# Editing a minibinder against a Pedobacter antarcticus rhodanese domain-containing protein

The target was a rhodanese domain-containing protein from Pedobacter antarcticus.

Target sequence: MDAPEISPADFLLIKDNPSYLVIDVREPGEMPEAKGFPFVKIPLSELQRSIPFLLQNQVILFCHAGVRSLIAAEILKEAYPNKSFFSLKGGILRLPSL

Starting minibinder: QEEKKIYALGYFIDAIEELIQLYNYAEQKGKLDEKTKKLIEEKLKDLLEYPKKNGIPISVETVEEFFKSLGLDPKGAEFFLEFFKKNQ

Structure prediction before any mutation:
Amino acid sequence: MDAPEISPADFLLIKDNPSYLVIDVREPGEMPEAKGFPFVKIPLSELQRSIPFLLQNQVILFCHAGVRSLIAAEILKEAYPNKSFFSLKGGILRLPSL
Amino acid sequence: QEEKKIYALGYFIDAIEELIQLYNYAEQKGKLDEKTKKLIEEKLKDLLEYPKKNGIPISVETVEEFFKSLGLDPKGAEFFLEFFKKNQ
Repeated sequence: MDAPEISPADFLLIKDNPSYLVIDVREPGEMPEAKGFPFVKIPLSELQRSIPFLLQNQVILFCHAGVRSLIAAEILKEAYPNKSFFSLKGGILRLPSL
Repeated sequence: QEEKKIYALGYFIDAIEELIQLYNYAEQKGKLDEKTKKLIEEKLKDLLEYPKKNGIPISVETVEEFFKSLGLDPKGAEFFLEFFKKNQ
């Protein structure tokens, strides 16, 4: 697998940039609640069933510990080879409080 | 103190379970090459630092008990167990 990662520091620099789409791939109700940046929730289970339409060409995926988002990035990269997909390294747990 | 150790152990268990899911996904898709194994090992090395920082000893026996309680596929469990034996 060859999905690139983005560091928490780099993520914080671009989290509000509308050229990036941020996807929370956790299931509903997982803690901690994601706050402090725009995102959409598309659980990994849904990505495995159906590929969403994506407008943005640069996409960041995150989960709890940064592992499920690697799977999600691989799925989406196969569906959209001309887009860039990044997994948030270490997941939401490595983000500072926002 | 003890609450911090409990949370650190929970984080470790959750992260291990996710790494096993990644291993199984890659194996099922025929993508478990040396590059992917190295990625999983790097994640495991980073993960081992978390219990150390919180004063939580992790032994091979503890890891084996966790794998049994999770009902994991033996091939995946063997890969992770060999890693922990090497990196004690």

All structures and binding outcomes here were predicted in silico, and none was measured.

## Design 1: Y25W

Y25W, in the binder's first helix, gave a better predicted binder and became the parent sequence. Tyr25 had rested against target Met1 and Ile71. Trp25 kept Ile71 and reached Glu74 and Ile75, while binder Leu39 picked up Met1. The larger ring probably covered more of this partly nonpolar target helix.

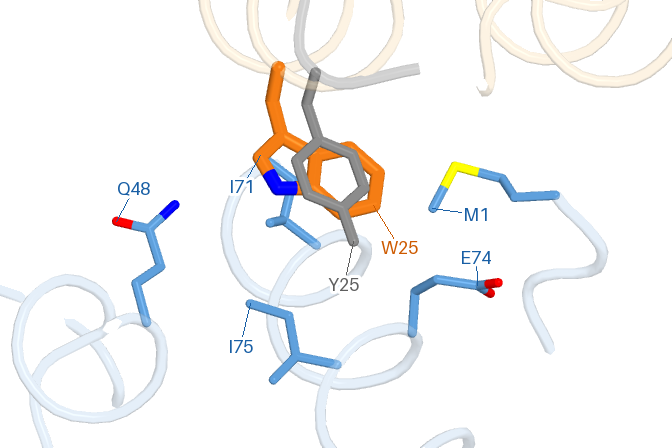
Y25W near target Met1, Ile71, Glu74 and Ile75, with the old side chain gray, the new one orange and target residues blue. Throughout, dashed lines are the polar contacts of just the one model drawn; the discussion ignores those that don't recur across predictions.

## Design 2: I40L, Y50W, I58P

I40L and Y50W in the second helix, with I58P in a loop, came out behind in the prediction and were dropped. Binder positions 40 and 58 made no lasting target contact, and either ring at 50 only grazed target Arg94. The contacts did not explain the loss.

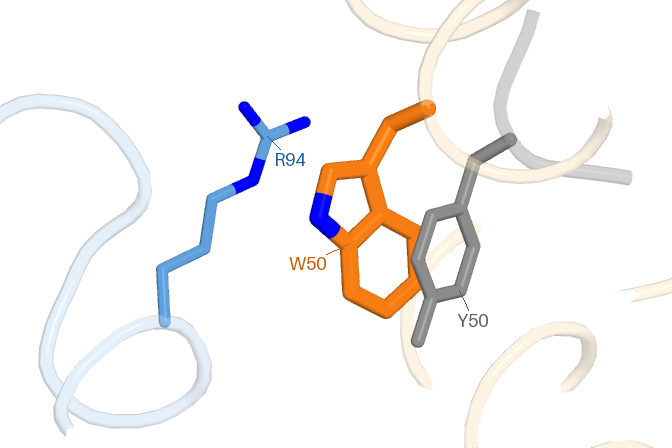
Y50W beside target Arg94.

## Design 3: D14V, E18L, D33G

D14V and E18L in the first helix, with D33G in a loop, were predicted to be severely damaging and were discarded. The model could no longer place the binder reliably. Binder Asp14 had hydrogen-bonded to target His64, and Asp33 had brushed Met1. Binder Glu18 had hydrogen-bonded to the backbone of target Ala65, Val67 and Arg68 and formed a salt bridge with Arg68, neither of which a leucine side chain can do.

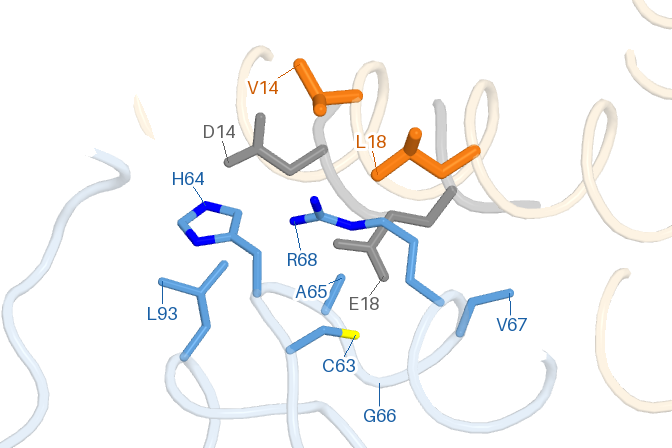
E18L and D14V overlaid on the parent's pose, near target Cys63 through Arg68 and Leu93.

## Design 4: E49D

E49D, in the second helix, was predicted to be tolerated but offered no gain, so the parent sequence stayed. The edit shortened an acidic side chain that had no persistent target contact at either length.

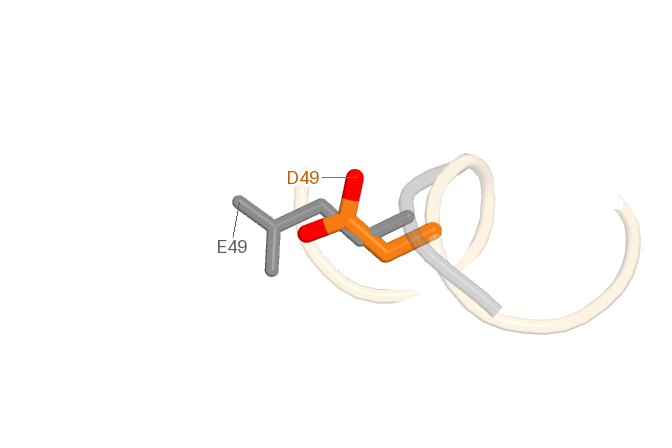
E49D, with no target residue close enough to draw.

## Design 5: E18Q, K31Q, K35R, T36N

E18Q, K31Q, K35R and T36N gave a far poorer predicted binder, with no dependable binding mode, and were rejected. Besides neutralizing binder Glu18, they altered loop residue Lys31, which had paired with target Glu74 and Glu78. In the binder's second helix, Lys35 had paired with target Asp2, and Thr36 had hydrogen-bonded to the Met1 backbone. No single edit could be blamed.

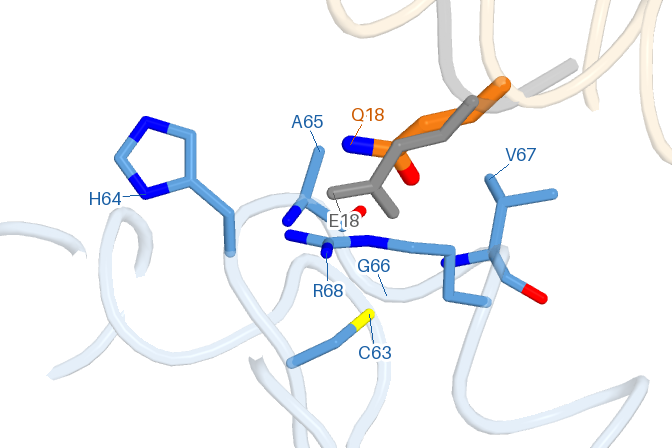
E18Q overlaid on the parent's pose, near target Cys63 through Arg68.

## Design 6: E18M

E18M alone fell far behind in the prediction and was not kept. The binder's placement again became uncertain. Methionine is flexible and similar in length to glutamate, which suggested that the essential feature was the carboxylate, accepting hydrogen bonds from the target backbone and countering Arg68.

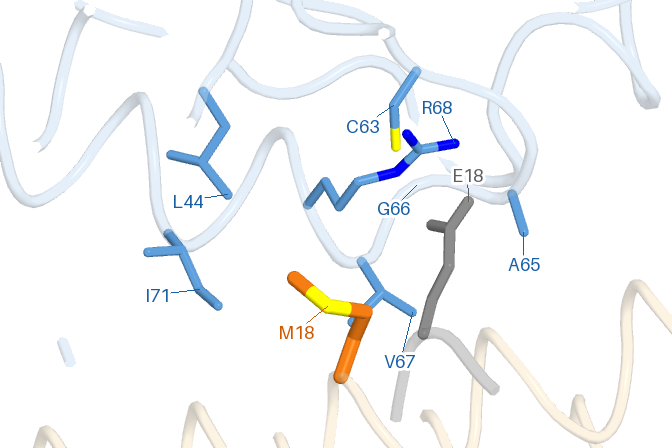
E18M near target Cys63 and Ala65 through Arg68.

## Design 7: E18Y

E18Y was also predicted to be highly damaging, leaving the parent sequence in place. No reliable complex emerged. Tyrosine can hydrogen-bond, but its bulky, uncharged ring was presumably a poor substitute where the target's backbone NH groups had gathered around an anion.

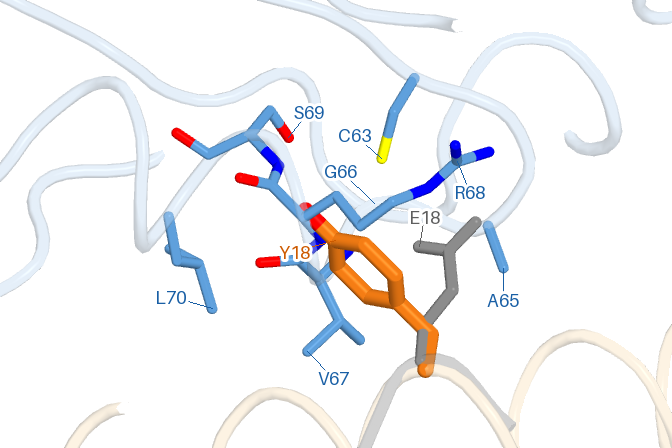
E18Y overlaid on the parent's pose, near target Cys63 and Ala65 through Leu70.

## Design 8: E3A, Q21E, L47I

E3A, Q21E and L47I came out ahead in the prediction and were carried forward. Binder position 3, near the N-terminus, stayed clear of the target. Glu21 in the first helix lay against target Arg68 as glutamine had, without a salt bridge, and Ile47 in the second just reached Val67. Binder Tyr11, Leu39 and Lys43 gained contacts with target Ala65, Ala3 and Leu70, respectively. The binder may have seated more closely, though no one edit could be credited.

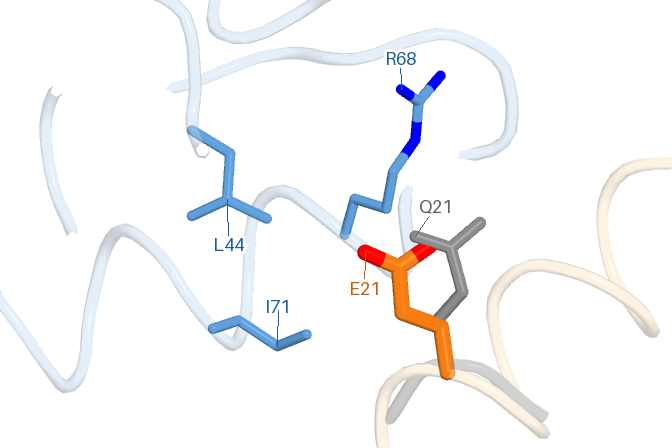
Q21E near target Leu44, Arg68 and Ile71.

## Design 9: Y11D

Y11D, in the first helix, came out about level in the prediction and was not adopted. Binder Tyr11 had touched target Ala65, Leu93 and Arg94, hydrogen-bonding to the last, whereas Asp11 kept only Leu93. Binder Tyr7 also lost its hold on Leu93, and binder Asp46 its salt bridge to target Lys89. These contacts apparently mattered less than their appearance suggested.

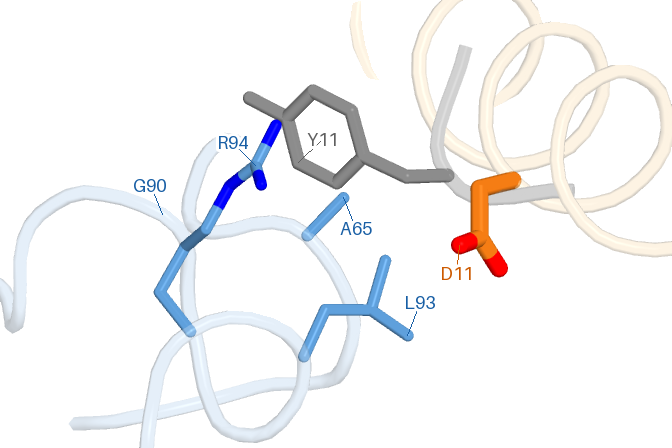
Y11D near target Ala65, Gly90, Leu93 and Arg94.

## Design 10: Y11W, L39I, Y50S

Y11W, L39I and Y50S made a poorer predicted binder and were set aside. Binder Trp11 kept tyrosine's neighbors but lacked its hydrogen bond to target Arg94. In the second helix, Ile39 still met target Met1 and Ala3, while the small Ser50 scarcely reached Arg94. Binder Asp46 lost its salt bridges to target Lys89 and Arg94. Loosening around Arg94 may have contributed.

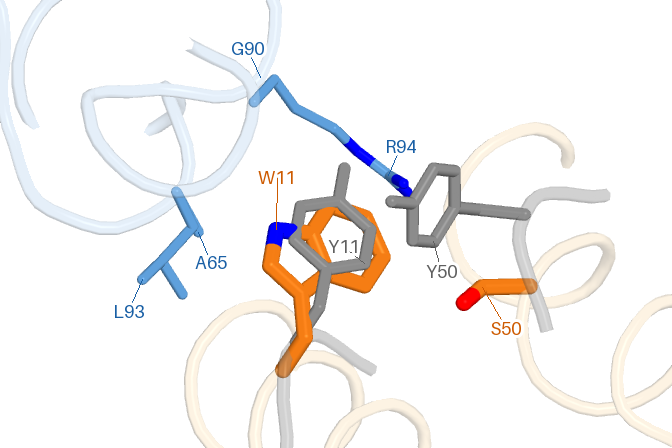
Y11W and Y50S near target Ala65, Gly90, Leu93 and Arg94.

## Design 11: Y11D, L19V, D46E

Y11D, L19V and D46E were predicted to be advantageous and formed the next parent sequence. Binder Asp11 again touched only target Leu93, and Val19 in the first helix retained Val67. Glu46 in the second helix paired with target Lys89 but no longer Arg94. Binder Glu18 gained a hydrogen bond to the target His64 backbone, and binder Lys43 reached Val67. Since Y11D alone had been neutral, the gain probably needed at least one of the other edits, perhaps by letting Glu18 settle deeper.

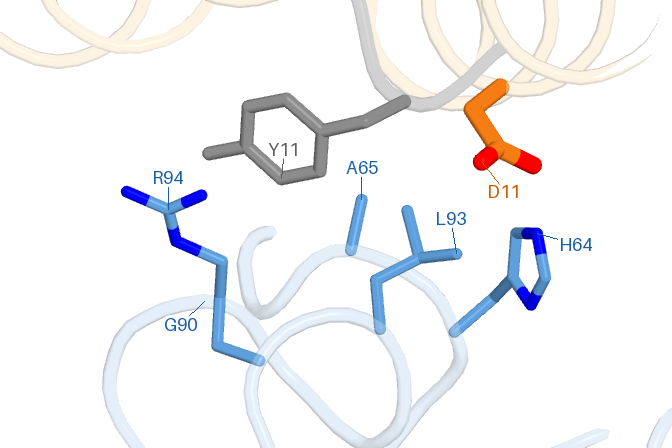
Y11D near target His64, Ala65, Gly90, Leu93 and Arg94.

## Design 12: Y50W

Y50W by itself left predicted binding essentially unchanged and was not retained. Binder Tyr50 had leaned on target Arg94, while Trp50 found no consistent partner. Binder Trp25 gained contact with target Ile75, and binder Lys35 with Met1. The ring's contact with Arg94 seemed dispensable.

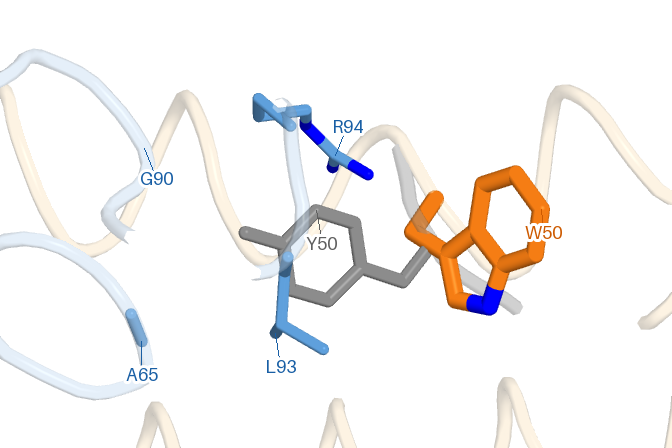
Y50W near target Ala65, Gly90, Leu93 and Arg94.

## Design 13: E21I, K43M, E46W

E21I, K43M and E46W came out far behind in the prediction and were discarded. Binder Ile21 left target Arg68 and only skimmed Ile71. Met43 kept target Val67 and Leu70 but lost lysine's salt bridge to Glu5, and Trp46 traded the Lys89 salt bridge for contact with Gly90 and Arg94. Binder Asp14 and Glu18 lost their hydrogen bonds to target His64. Added nonpolar surface apparently could not replace the polar pairings.

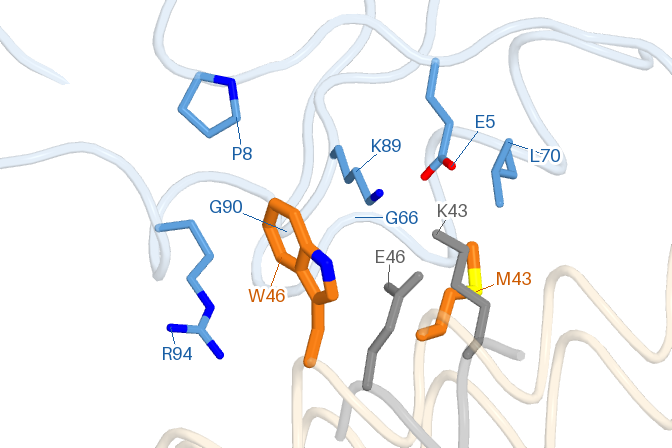
K43M and E46W near target Glu5, Leu70, Lys89, Gly90 and Arg94.

## Design 14: D14I, E21Q, Y50W, L70K

D14I, E21Q, Y50W and L70K yielded a better predicted binder and were all kept. Binder Ile14 lay against target His64 without aspartate's hydrogen bond, and the restored Gln21 stayed on Arg68. Trp50 made only faint contact with target Arg94, and binder Lys70, in a loop, made none with the target. Binder Glu18 added a hydrogen bond to the target Gly66 backbone, and Trp25 gained contact with Ile75. A better-seated Glu18 was a plausible reason, but the responsible edit was not isolated.

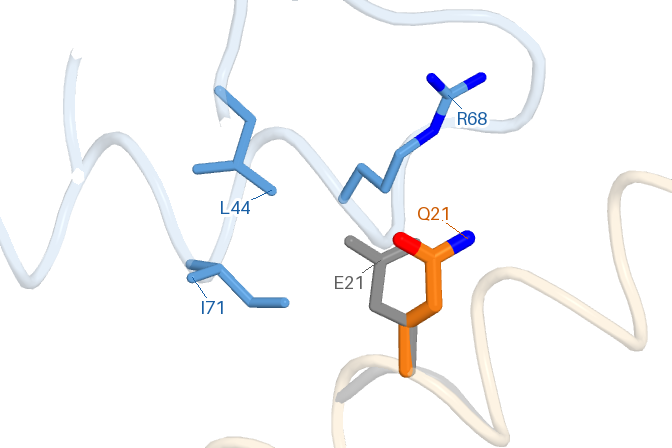
E21Q near target Leu44, Arg68 and Ile71.

## Design 15: T62K

T62K, in the third helix, was predicted to be advantageous and entered the parent sequence. Neither side chain made sustained contact with the target, so the interface offered no explanation. Lysine favors helices more than threonine does and may have steadied the binder's fold.

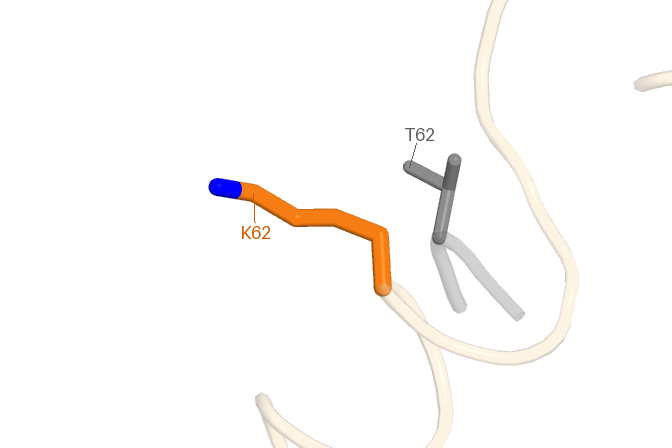
T62K, with no target residue within drawing range.

## Design 16: Y7Q, I14G, P74E

Y7Q, I14G and P74E gave a poorer predicted binder and were dropped. Gln7, in the binder's N-terminal loop, lost target Leu93, and Gly14 lost His64. Binder position 74, in the fourth helix, remained off the interface. Binder Asp11 lost a hydrogen bond to target His64, and Glu18 lost those to the His64 and Gly66 backbone. Removing the bulk at 7 and 14 may have loosened this end of the interface.

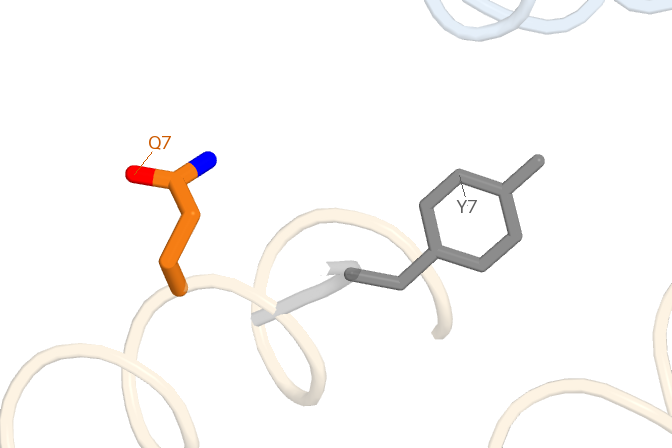
Y7Q with the parent binder overlaid on the new pose and no target residue near enough to draw.

## Design 17: K85E

K85E, in the fourth helix, was predicted to be damaging and was rejected. Binder position 85 had no regular target contact with either charge. Binder Lys31 lost its packing against target Glu74, but the contacts gave no clear link to this charge reversal.

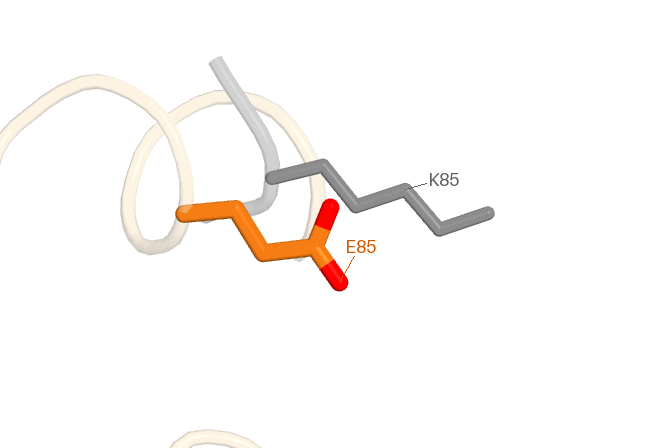
K85E, with no target residue close enough to show.

## Design 18: Y7E, D11Y, Q21E, W25F

Y7E, D11Y, Q21E and W25F made a much poorer predicted binder and were not carried forward. Binder Glu7 lost target Leu93, and Tyr11 touched His64 and Leu93 without aspartate's hydrogen bond. Glu21 met target Arg68 and Ile71, while Phe25 kept all of tryptophan's partners. Binder Glu18 lost its bond to target Gly66, Lys31 its packing on Glu74, and Leu39 its contact with Met1. These scattered losses may have added up, though they did not fully explain so large a drop.

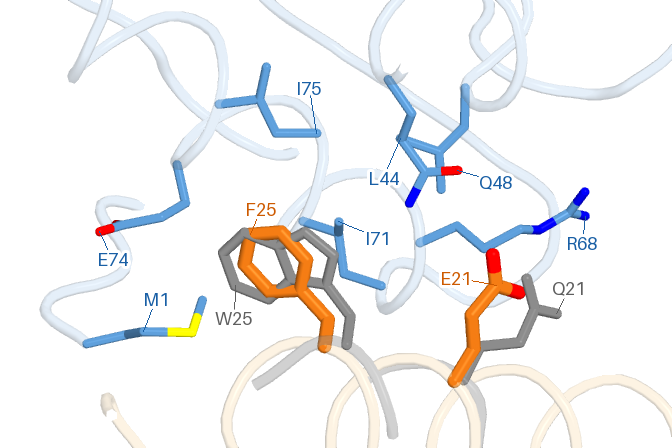
W25F and Q21E near target Met1, Arg68, Ile71, Glu74 and Ile75.

## The final design and what the predictions favored

Design 15 was the best overall, a far better predicted binder than the start, with a confidently modelled interface. It carried E3A, Y11D, D14I, L19V, Y25W, D46E, L47I, Y50W, T62K and L70K.

Final sequence: QEAKKIYALGDFIIAIEEVIQLYNWAEQKGKLDEKTKKLIEEKLKEILEWPKKNGIPISVEKVEEFFKSKGLDPKGAEFFLEFFKKNQ

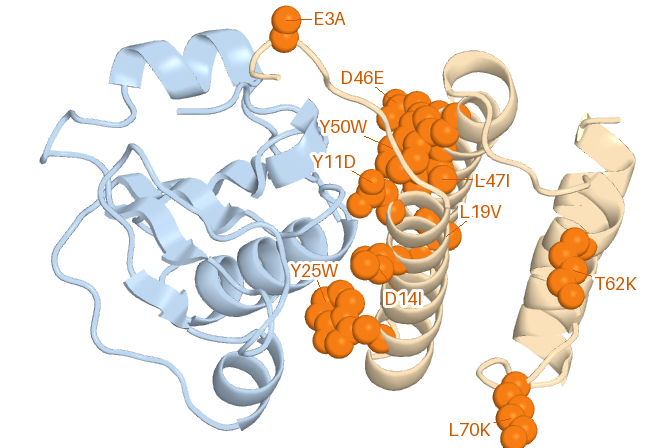
The final complex, with the target pale blue, the binder pale orange and side chains that differ from the start as orange spheres.

Above all, the predictions favored glutamate at binder position 18, hydrogen-bonded to the target backbone from His64 through Arg68 and paired with Arg68. Every design that replaced it lost a reliable binding mode.

Next to it, they favored nonpolar cover for target Met1, Val67, Ile71 and Ile75, supplied by binder Val19, Leu22, Trp25 and Leu39. Tryptophan at 25 outperformed tyrosine in a single edit. On the other side, binder Tyr7, Asp11 and Ile14 met target Leu93 and His64. Both designs that replaced Tyr7 fell behind, though each carried other edits, whereas positions 11 and 50 tolerated substitution.

At the rim, the favored design placed binder Lys31, Lys35 and Lys43 opposite target Glu74 and Glu78, Asp2, and Glu5, respectively, with binder Thr36 bonded to the Met1 backbone. Away from the interface, lysine was preferred to threonine at binder position 62 and to glutamate at 85. The predictions argued most strongly against removing the Glu18 carboxylate and, on evidence from combined edits only, against trading rim salt bridges for uncharged side chains.